# Fitting a helical minibinder to a bacterial phosphoglycolate phosphatase

The site on this bacterial phosphoglycolate phosphatase asked a binder to satisfy opposite charges and cover greasy surface at the same time. The target's R42, R43, R46 and R107 supplied positive charge, and its E44, E87 and E91 negative charge. Among them lay the rings of W45, Y84, Y103 and H104 and the small side chains of V49, V82, S83 and A88.

Target sequence: MRAAAGGRAEPLRAVTAPYRGIVFDLDDTLVDTRATREYRDRREWRKAVAAIDRTRIFDGITELLAALARREVPWAIVTTSVSYYAEAVLEHYGLHPRRLVAYHDARPPKPHPRGVLLALEALDLPASEVVGVGNAVTDQVAYRRAEVLALAASWSPDLEGGDWDGELADPAGLLEYVAPS

Starting binder, 66 residues: MEKHFKKLDKIQDKLDKLLKEVRDLVRKIVGEELNETFETVDQLFDRKEYFNQSVFYLKKRVKKEE

Predicted starting complex, target first:
């Protein structure tokens, strides 16, 4: 039952209702970017760009995104990485989000919800109809603060523990949250 | 126009290197404590990344127009 009493929203835990949009983190969620992590941590972004060919898209992501396109499910990216690095990653793997929210697009950064809120605006969807996927605690907190369901990307080798609403064993599991094609 | 972009690449490399040296030295001086000077270094990095970003998009725009 949807909780209308007291003006409180339903708990963020997933139910059987299909969601209509998705927000992803980029690094270590869609793409295994551990090869650029040292450069990103040092804010050596031009070196991070030069190392993109040593990154690897996670198994199942390409297939997932193709399925989302066929189902006309829009998705966005919220990242703390700078835009030209993030765009170079997207170009390298042929990824086409409805919106990329990068470092300079939304301040303060995650765990502040501002970037997620901008993604929701770009998706033109309410938080209750969107699923968030990430691997870091800052992702989980940002999604929760935006009232977006927060799912853990368990395929990520750098998955951090947190109060996730659920876990995805592999990318294909996300399709159970959205309408079938 | 490609000669000018190659010169910009070299300048961007030098700028990145200089700011890294500044950050490393200031960090050695102030340590991990909250410090006004180190916050100014963070602001320099933010502006440098805006500049690098603007050059990246400038290159893309010029390339499309060719």

The binder's first helix offered D13 and D16 to the target's R46. Its second helix ran from acids paired with the target's R43, through an aromatic stretch near the target's Y84, to a lysine paired with the target's E87. Every structure and effect described here was computed, not measured. All changes were made in the binder, each time to the current lead, which was initially the starting design.

## The aromatic stretch and its surroundings

With Y50P and Y57L in the binder, predicted affinity fell sharply. Y50 had rested against the target's H104, while Y57 had hydrogen-bonded to the target's S83 and E87. The mutant could not be placed reliably on the target. Proline disrupts helices and leucine has no hydroxyl, so either change could have been responsible.

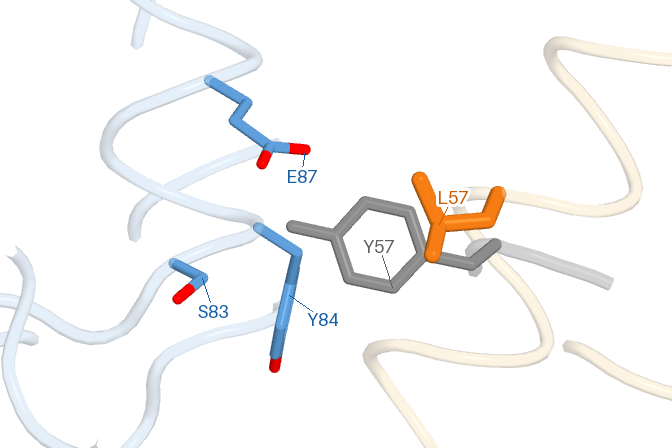
Y57L near the target's S83, Y84 and E87, with the old side chain gray, the new one orange and target residues blue. Throughout, dashed lines are the polar contacts of just the one model drawn; the text counts only contacts that most of the models share.

Relative to the current lead, D16G with K48W greatly weakened the modelled association. D16 had formed a salt bridge with the target's R46, and K48 had only grazed the target's R43. Again no dependable binding arrangement emerged. Glycine removed a charge partner and may have loosened the first helix, though the bulky tryptophan could also have interfered.

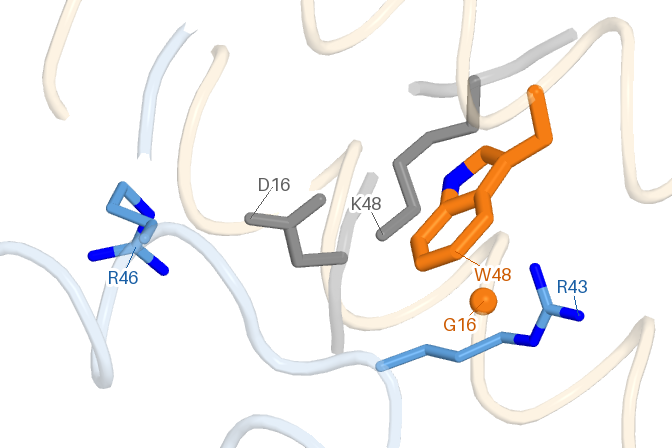
K48W and D16G with the target's R43 and R46.

Once F38K and F56W were made, the binder was predicted to grip more tightly. Position 38 made no lasting target contact with either side chain. F56 had touched only the target's Y84, whereas W56 also reached the target's V49 and A88, and the binder's K60 gained a salt bridge to the target's E91. The larger ring plausibly covered more nonpolar surface, although its effect was not isolated. This mutant became the current lead.

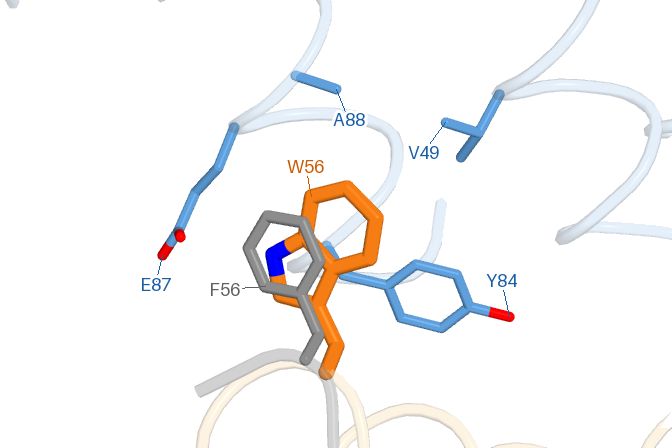
F56W with the target's V49, Y84, E87 and A88.

## The connecting loop and the middle of the second helix

With E33D, predicted affinity held about steady. Neither acid kept contact with the target from this loop position, and the change was not retained.

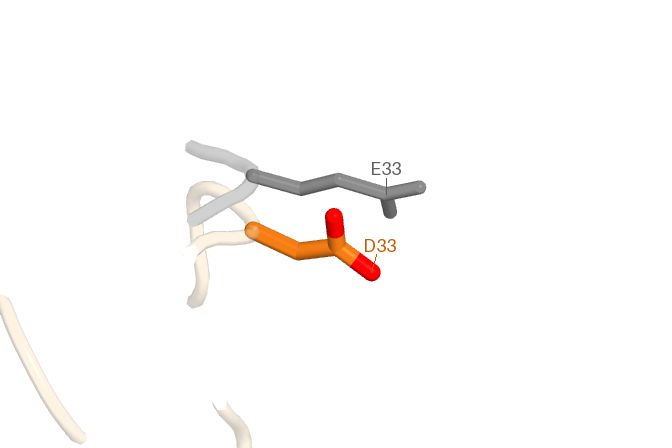
E33D, with no target residue near enough to be drawn.

E49D, in the second helix, strengthened the computed association. Both acids formed a salt bridge with the target's R43 and lay against its W45. Aspartate gave up the hydrogen bond to that tryptophan, and the binder's W56 lost touch with the target's A88, so the contacts offered no obvious reason for the gain. Perhaps the shorter side chain held its charge in place with less freedom to lose. D49 was carried forward.

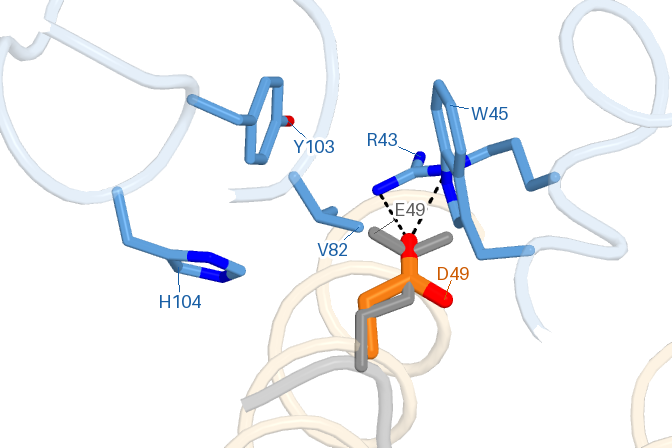
E49D among the target's R43, W45, V82, Y103 and H104.

After D42E and Q53G, the expected grip was far looser. D42 had only brushed the target's R43, but Q53 had hydrogen-bonded to the side chain and backbone of the target's S83 and leaned on its Y84. The mutant had no trustworthy placement, leaving no new contacts to explain the loss or to divide it between the changes.

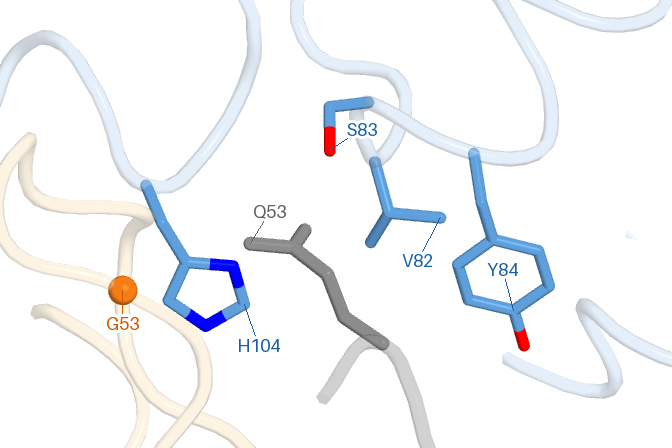
Q53G, overlaid on the earlier design's pose, with the target's V82, S83, Y84 and H104.

When the binder carried K48E and D49E, predicted affinity fell. E48 lost the lysine's hydrogen bond to the backbone of the target's R43. E49 kept its salt bridge and added hydrogen bonds to the target's W45 and H104, but the binder's D46 lost its hydrogen bonds to the target's Y103 and H104. The longer acid may have gained contacts at a neighbor's expense.

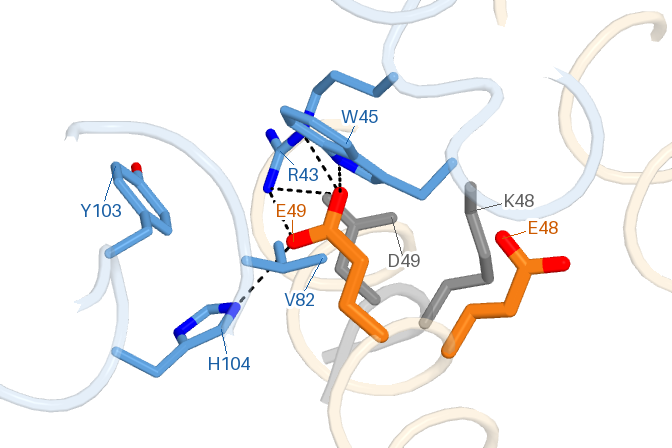
D49E and K48E with the target's R43, W45, V82, Y103 and H104.

V22M with D49E weakened the modelled association considerably. Position 22, in the first helix, stayed clear of the target. E49 hydrogen-bonded to the target's W45 and reached its V82, while the binder's D46 lost a backbone hydrogen bond to the target's H104. These modest shifts did not account for so large a drop.

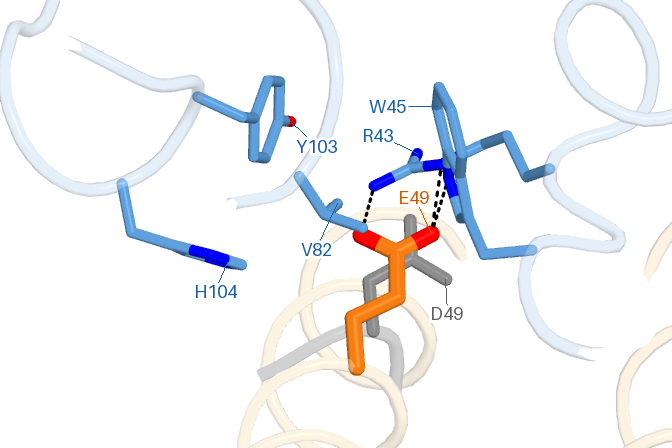
D49E beside the target's R43, W45, V82, Y103 and H104.

## The flanks of the interface

Once R23E and Y57W were made, the predicted grip was much looser. In the first helix, R23 had donated a hydrogen bond to the backbone of the target's R42, and glutamate made no replacement contact. W57 still bonded to the target's E87 but lost the tyrosine's bond to the target's S83. The binder's D46 also parted from the target's Y103. Losing polar anchors on both helices may have outweighed the few contacts gained.

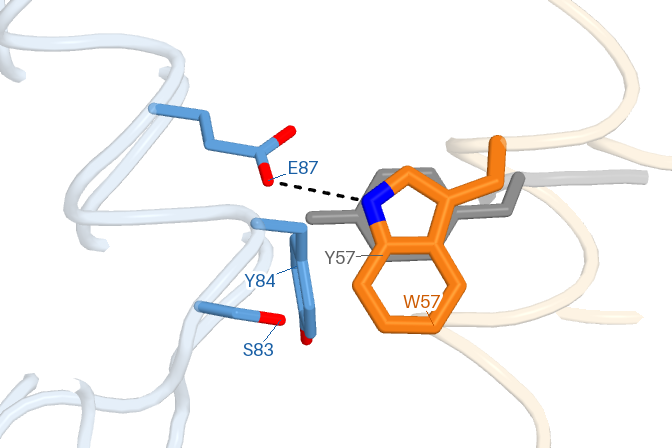
Y57W with the target's S83, Y84 and E87.

With D16E and F45K, computed affinity fell steeply. E16 no longer paired with the target's R46 and merely skimmed its E44, a like charge. K45 lay against the target's R43 as phenylalanine had, but brought positive charge to an arginine. The binder's D49 lost its salt bridge to that same arginine. Both changes looked electrostatically unfavorable, and their shares could not be separated.

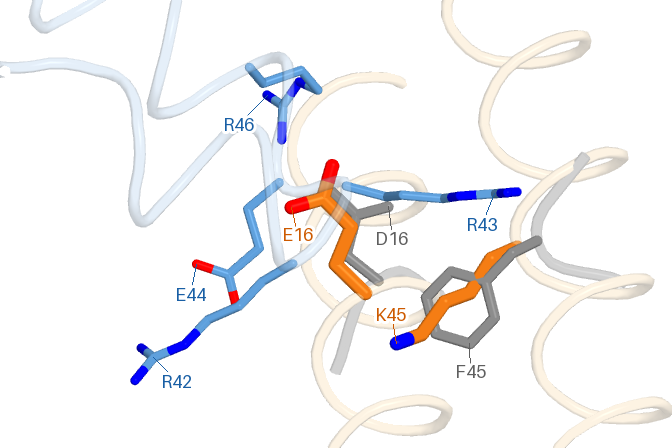
F45K and D16E near the target's R42, R43, E44 and R46.

## The second helix against the target's arginines and rings

Relative to the current lead, I29L with D49E weakened the predicted association. Position 29, in the first helix, stayed off the target. E49 kept its salt bridge to the target's R43, hydrogen-bonded to its W45 and touched its V82. The added contacts left the decline unexplained.

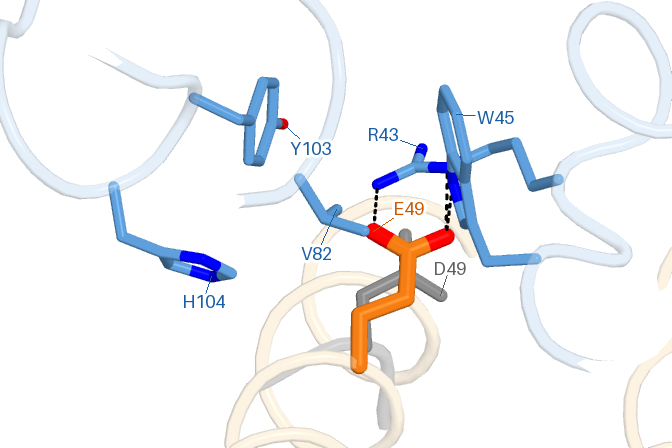
D49E with the target's R43, W45, V82, Y103 and H104.

With R47M and Q53G in place, the binder was expected to grip more tightly. Neither residue at position 47 held a target contact. G53 surrendered the glutamine's hydrogen bonds to the target's S83 and scarcely reached its Y84. However, the binder's D49 now touched the target's V82 and hydrogen-bonded to its H104, while the binder's D46 traded its Y103 contacts and backbone bond for packing against that histidine.

Removing a side chain may have let the helix settle differently. Yet Q53G had also been in the poorly placed mutant with D42E, so any benefit apparently depended on its company, and R47M may have contributed. Both changes joined the current lead.

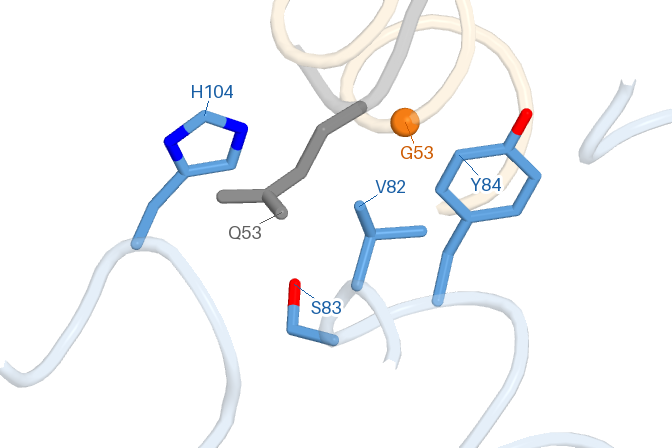
Q53G with the target's V82, S83, Y84 and H104.

When D42E and D49E were introduced, predicted affinity dropped sharply. E42 formed a full salt bridge with the target's R43. E49 kept its own bridge but exchanged the target's H104 for its W45, and the binder's K48 lost its bond to the backbone of the target's R43. The extra ion pair evidently did not compensate.

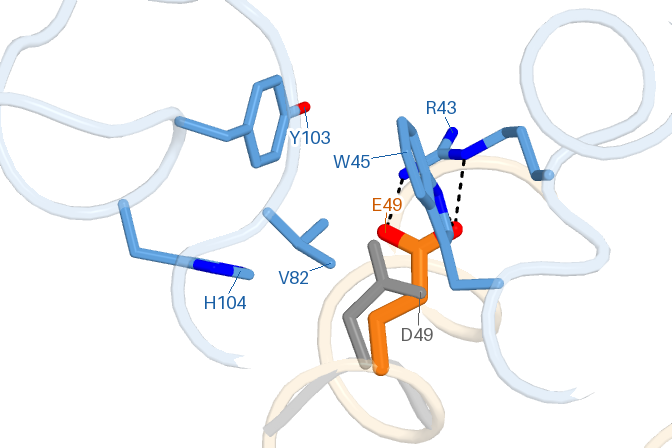
D49E amid the target's R43, W45, V82, Y103 and H104.

D49E alone weakened the computed association. Glutamate again bonded to the target's W45 in place of its H104. The binder's D46 also left that histidine, and K48 lost its backbone partner. This isolated the preference for aspartate, which had now appeared with both Q53 and G53. Side-chain length was a likelier cause than any single hydrogen bond, since the partners differed between the two settings.

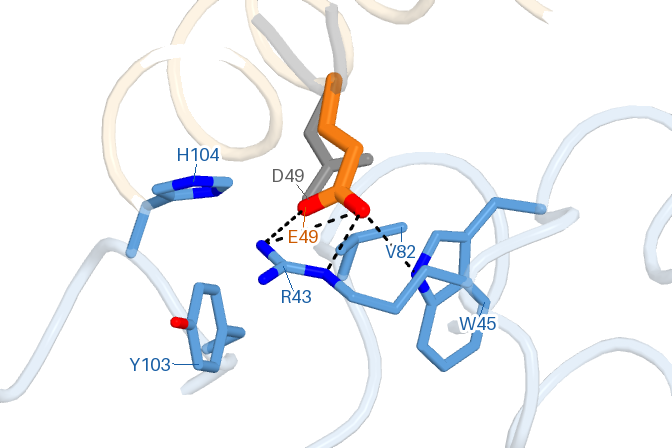
D49E facing the target's R43, W45, V82, Y103 and H104.

Once E33D and D49E were combined, the modelled grip loosened greatly. The loop residue still made no steady contact. E49 abandoned the target's R43 and H104 and hydrogen-bonded to its Y84. The binder's D46 also lost the target's R43, and its R23 and Y57 each lost a hydrogen bond. New salt bridges from the binder's K20 and D42 apparently could not offset this rearrangement.

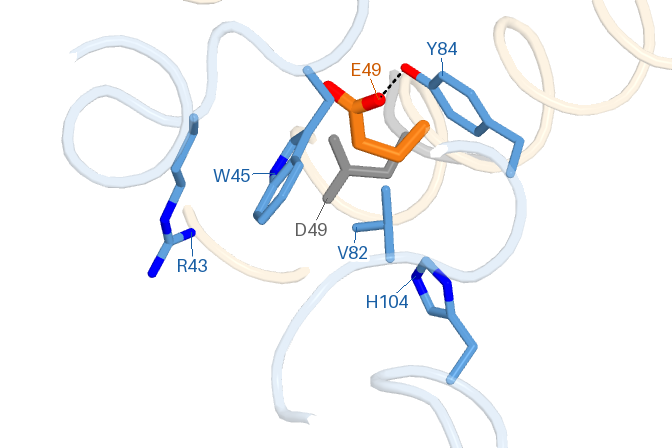
D49E with the target's R43, W45, V82, Y84 and H104.

With L34D and D49E, predicted affinity fell a long way. E49 again left the target's R43 for its Y84, and the binder's R23 and Y57 lost their bonds to the target's R42 and S83. Loop position 34 made no steady target contact, but replacing leucine with a charge may have disturbed the binder's own packing.

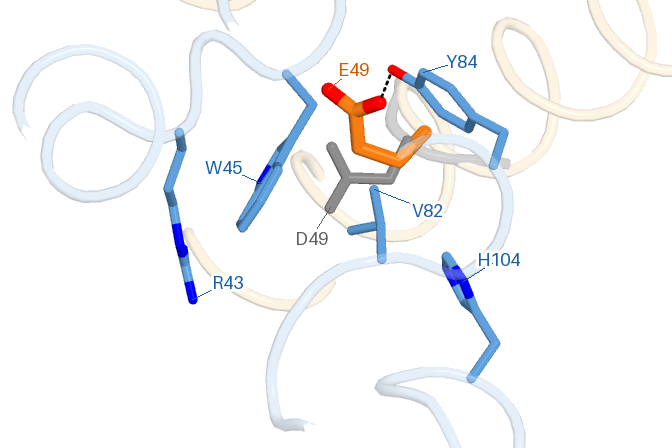
D49E near the target's R43, W45, V82, Y84 and H104.

## Around the target's R43

D42E with K48E left the computed association essentially unaltered. E42 bridged to the target's R43 and R107 and hydrogen-bonded to its Y103, while E48 lost the lysine's bond to the target's backbone. The binder's D46 and D49 both lost their bridges to the target's R43, suggesting that the acids traded one partner among themselves. Neither change was kept.

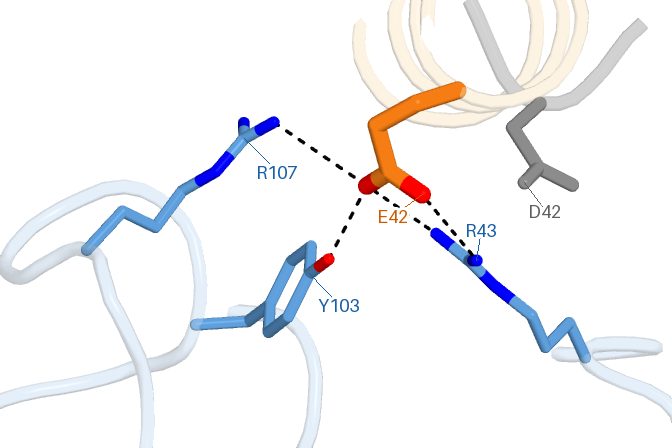
D42E with the target's R43, Y103 and R107.

After V22M and K48E, the binder was predicted to grip about as tightly as the current lead. M22 stayed away from the target, and E48 only grazed its R43. The binder's D42 gained a bridge to that arginine, while its R23 lost the bond to the target's R42. These shifts may have balanced, and the lead was unchanged.

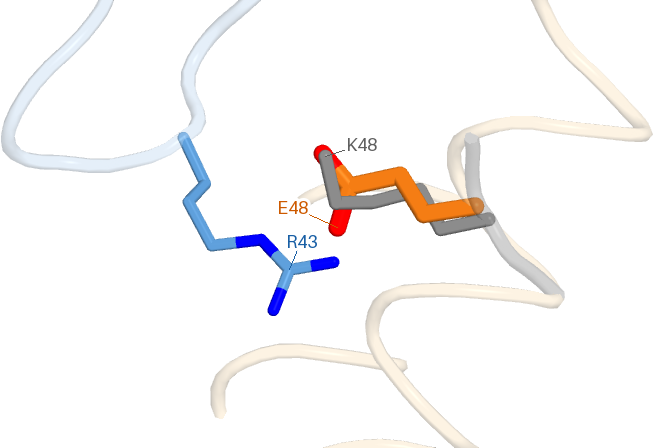
K48E beside the target's R43.

## What the site asks of a binder

The best design carried F38K, R47M, E49D, Q53G and F56W. Its interface was confidently modelled, and it was predicted to bind far better than the starting binder.

Final sequence: MEKHFKKLDKIQDKLDKLLKEVRDLVRKIVGEELNETKETVDQLFDMKDYFNGSVWYLKKRVKKEE

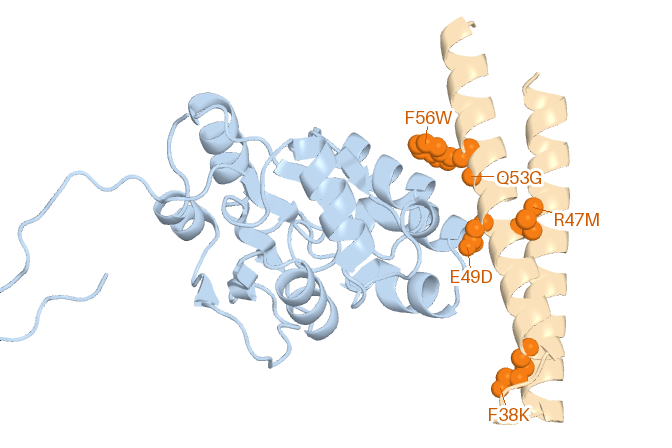
The whole final complex, with the target pale blue, the binder pale orange and side chains that differ from the start as orange spheres.

The predictions favored acids facing the target's arginines: binder D13 and D16 at R46, binder D46 at R43 and R107, and binder D49 at R43. The clearest preference was for aspartate at position 49, where every return to glutamate fared worse, even when it added contacts.

They also favored rings along the second helix: F45 against the target's R43, Y50 against its H104, W56 over its Y84 and A88, and Y57 bonding to its S83 and E87. The binder's K60 paired with the target's E91. Glycine at 53 was favored only alongside M47, while K48 appeared replaceable in the final setting.

Though this evidence came from paired changes, the predictions argued against proline within the second helix, positive charge at position 45, an acid at 23 or 34, and replacing D16 or Y57. They favored a suitably sized side chain at each charged partner over simply adding salt bridges.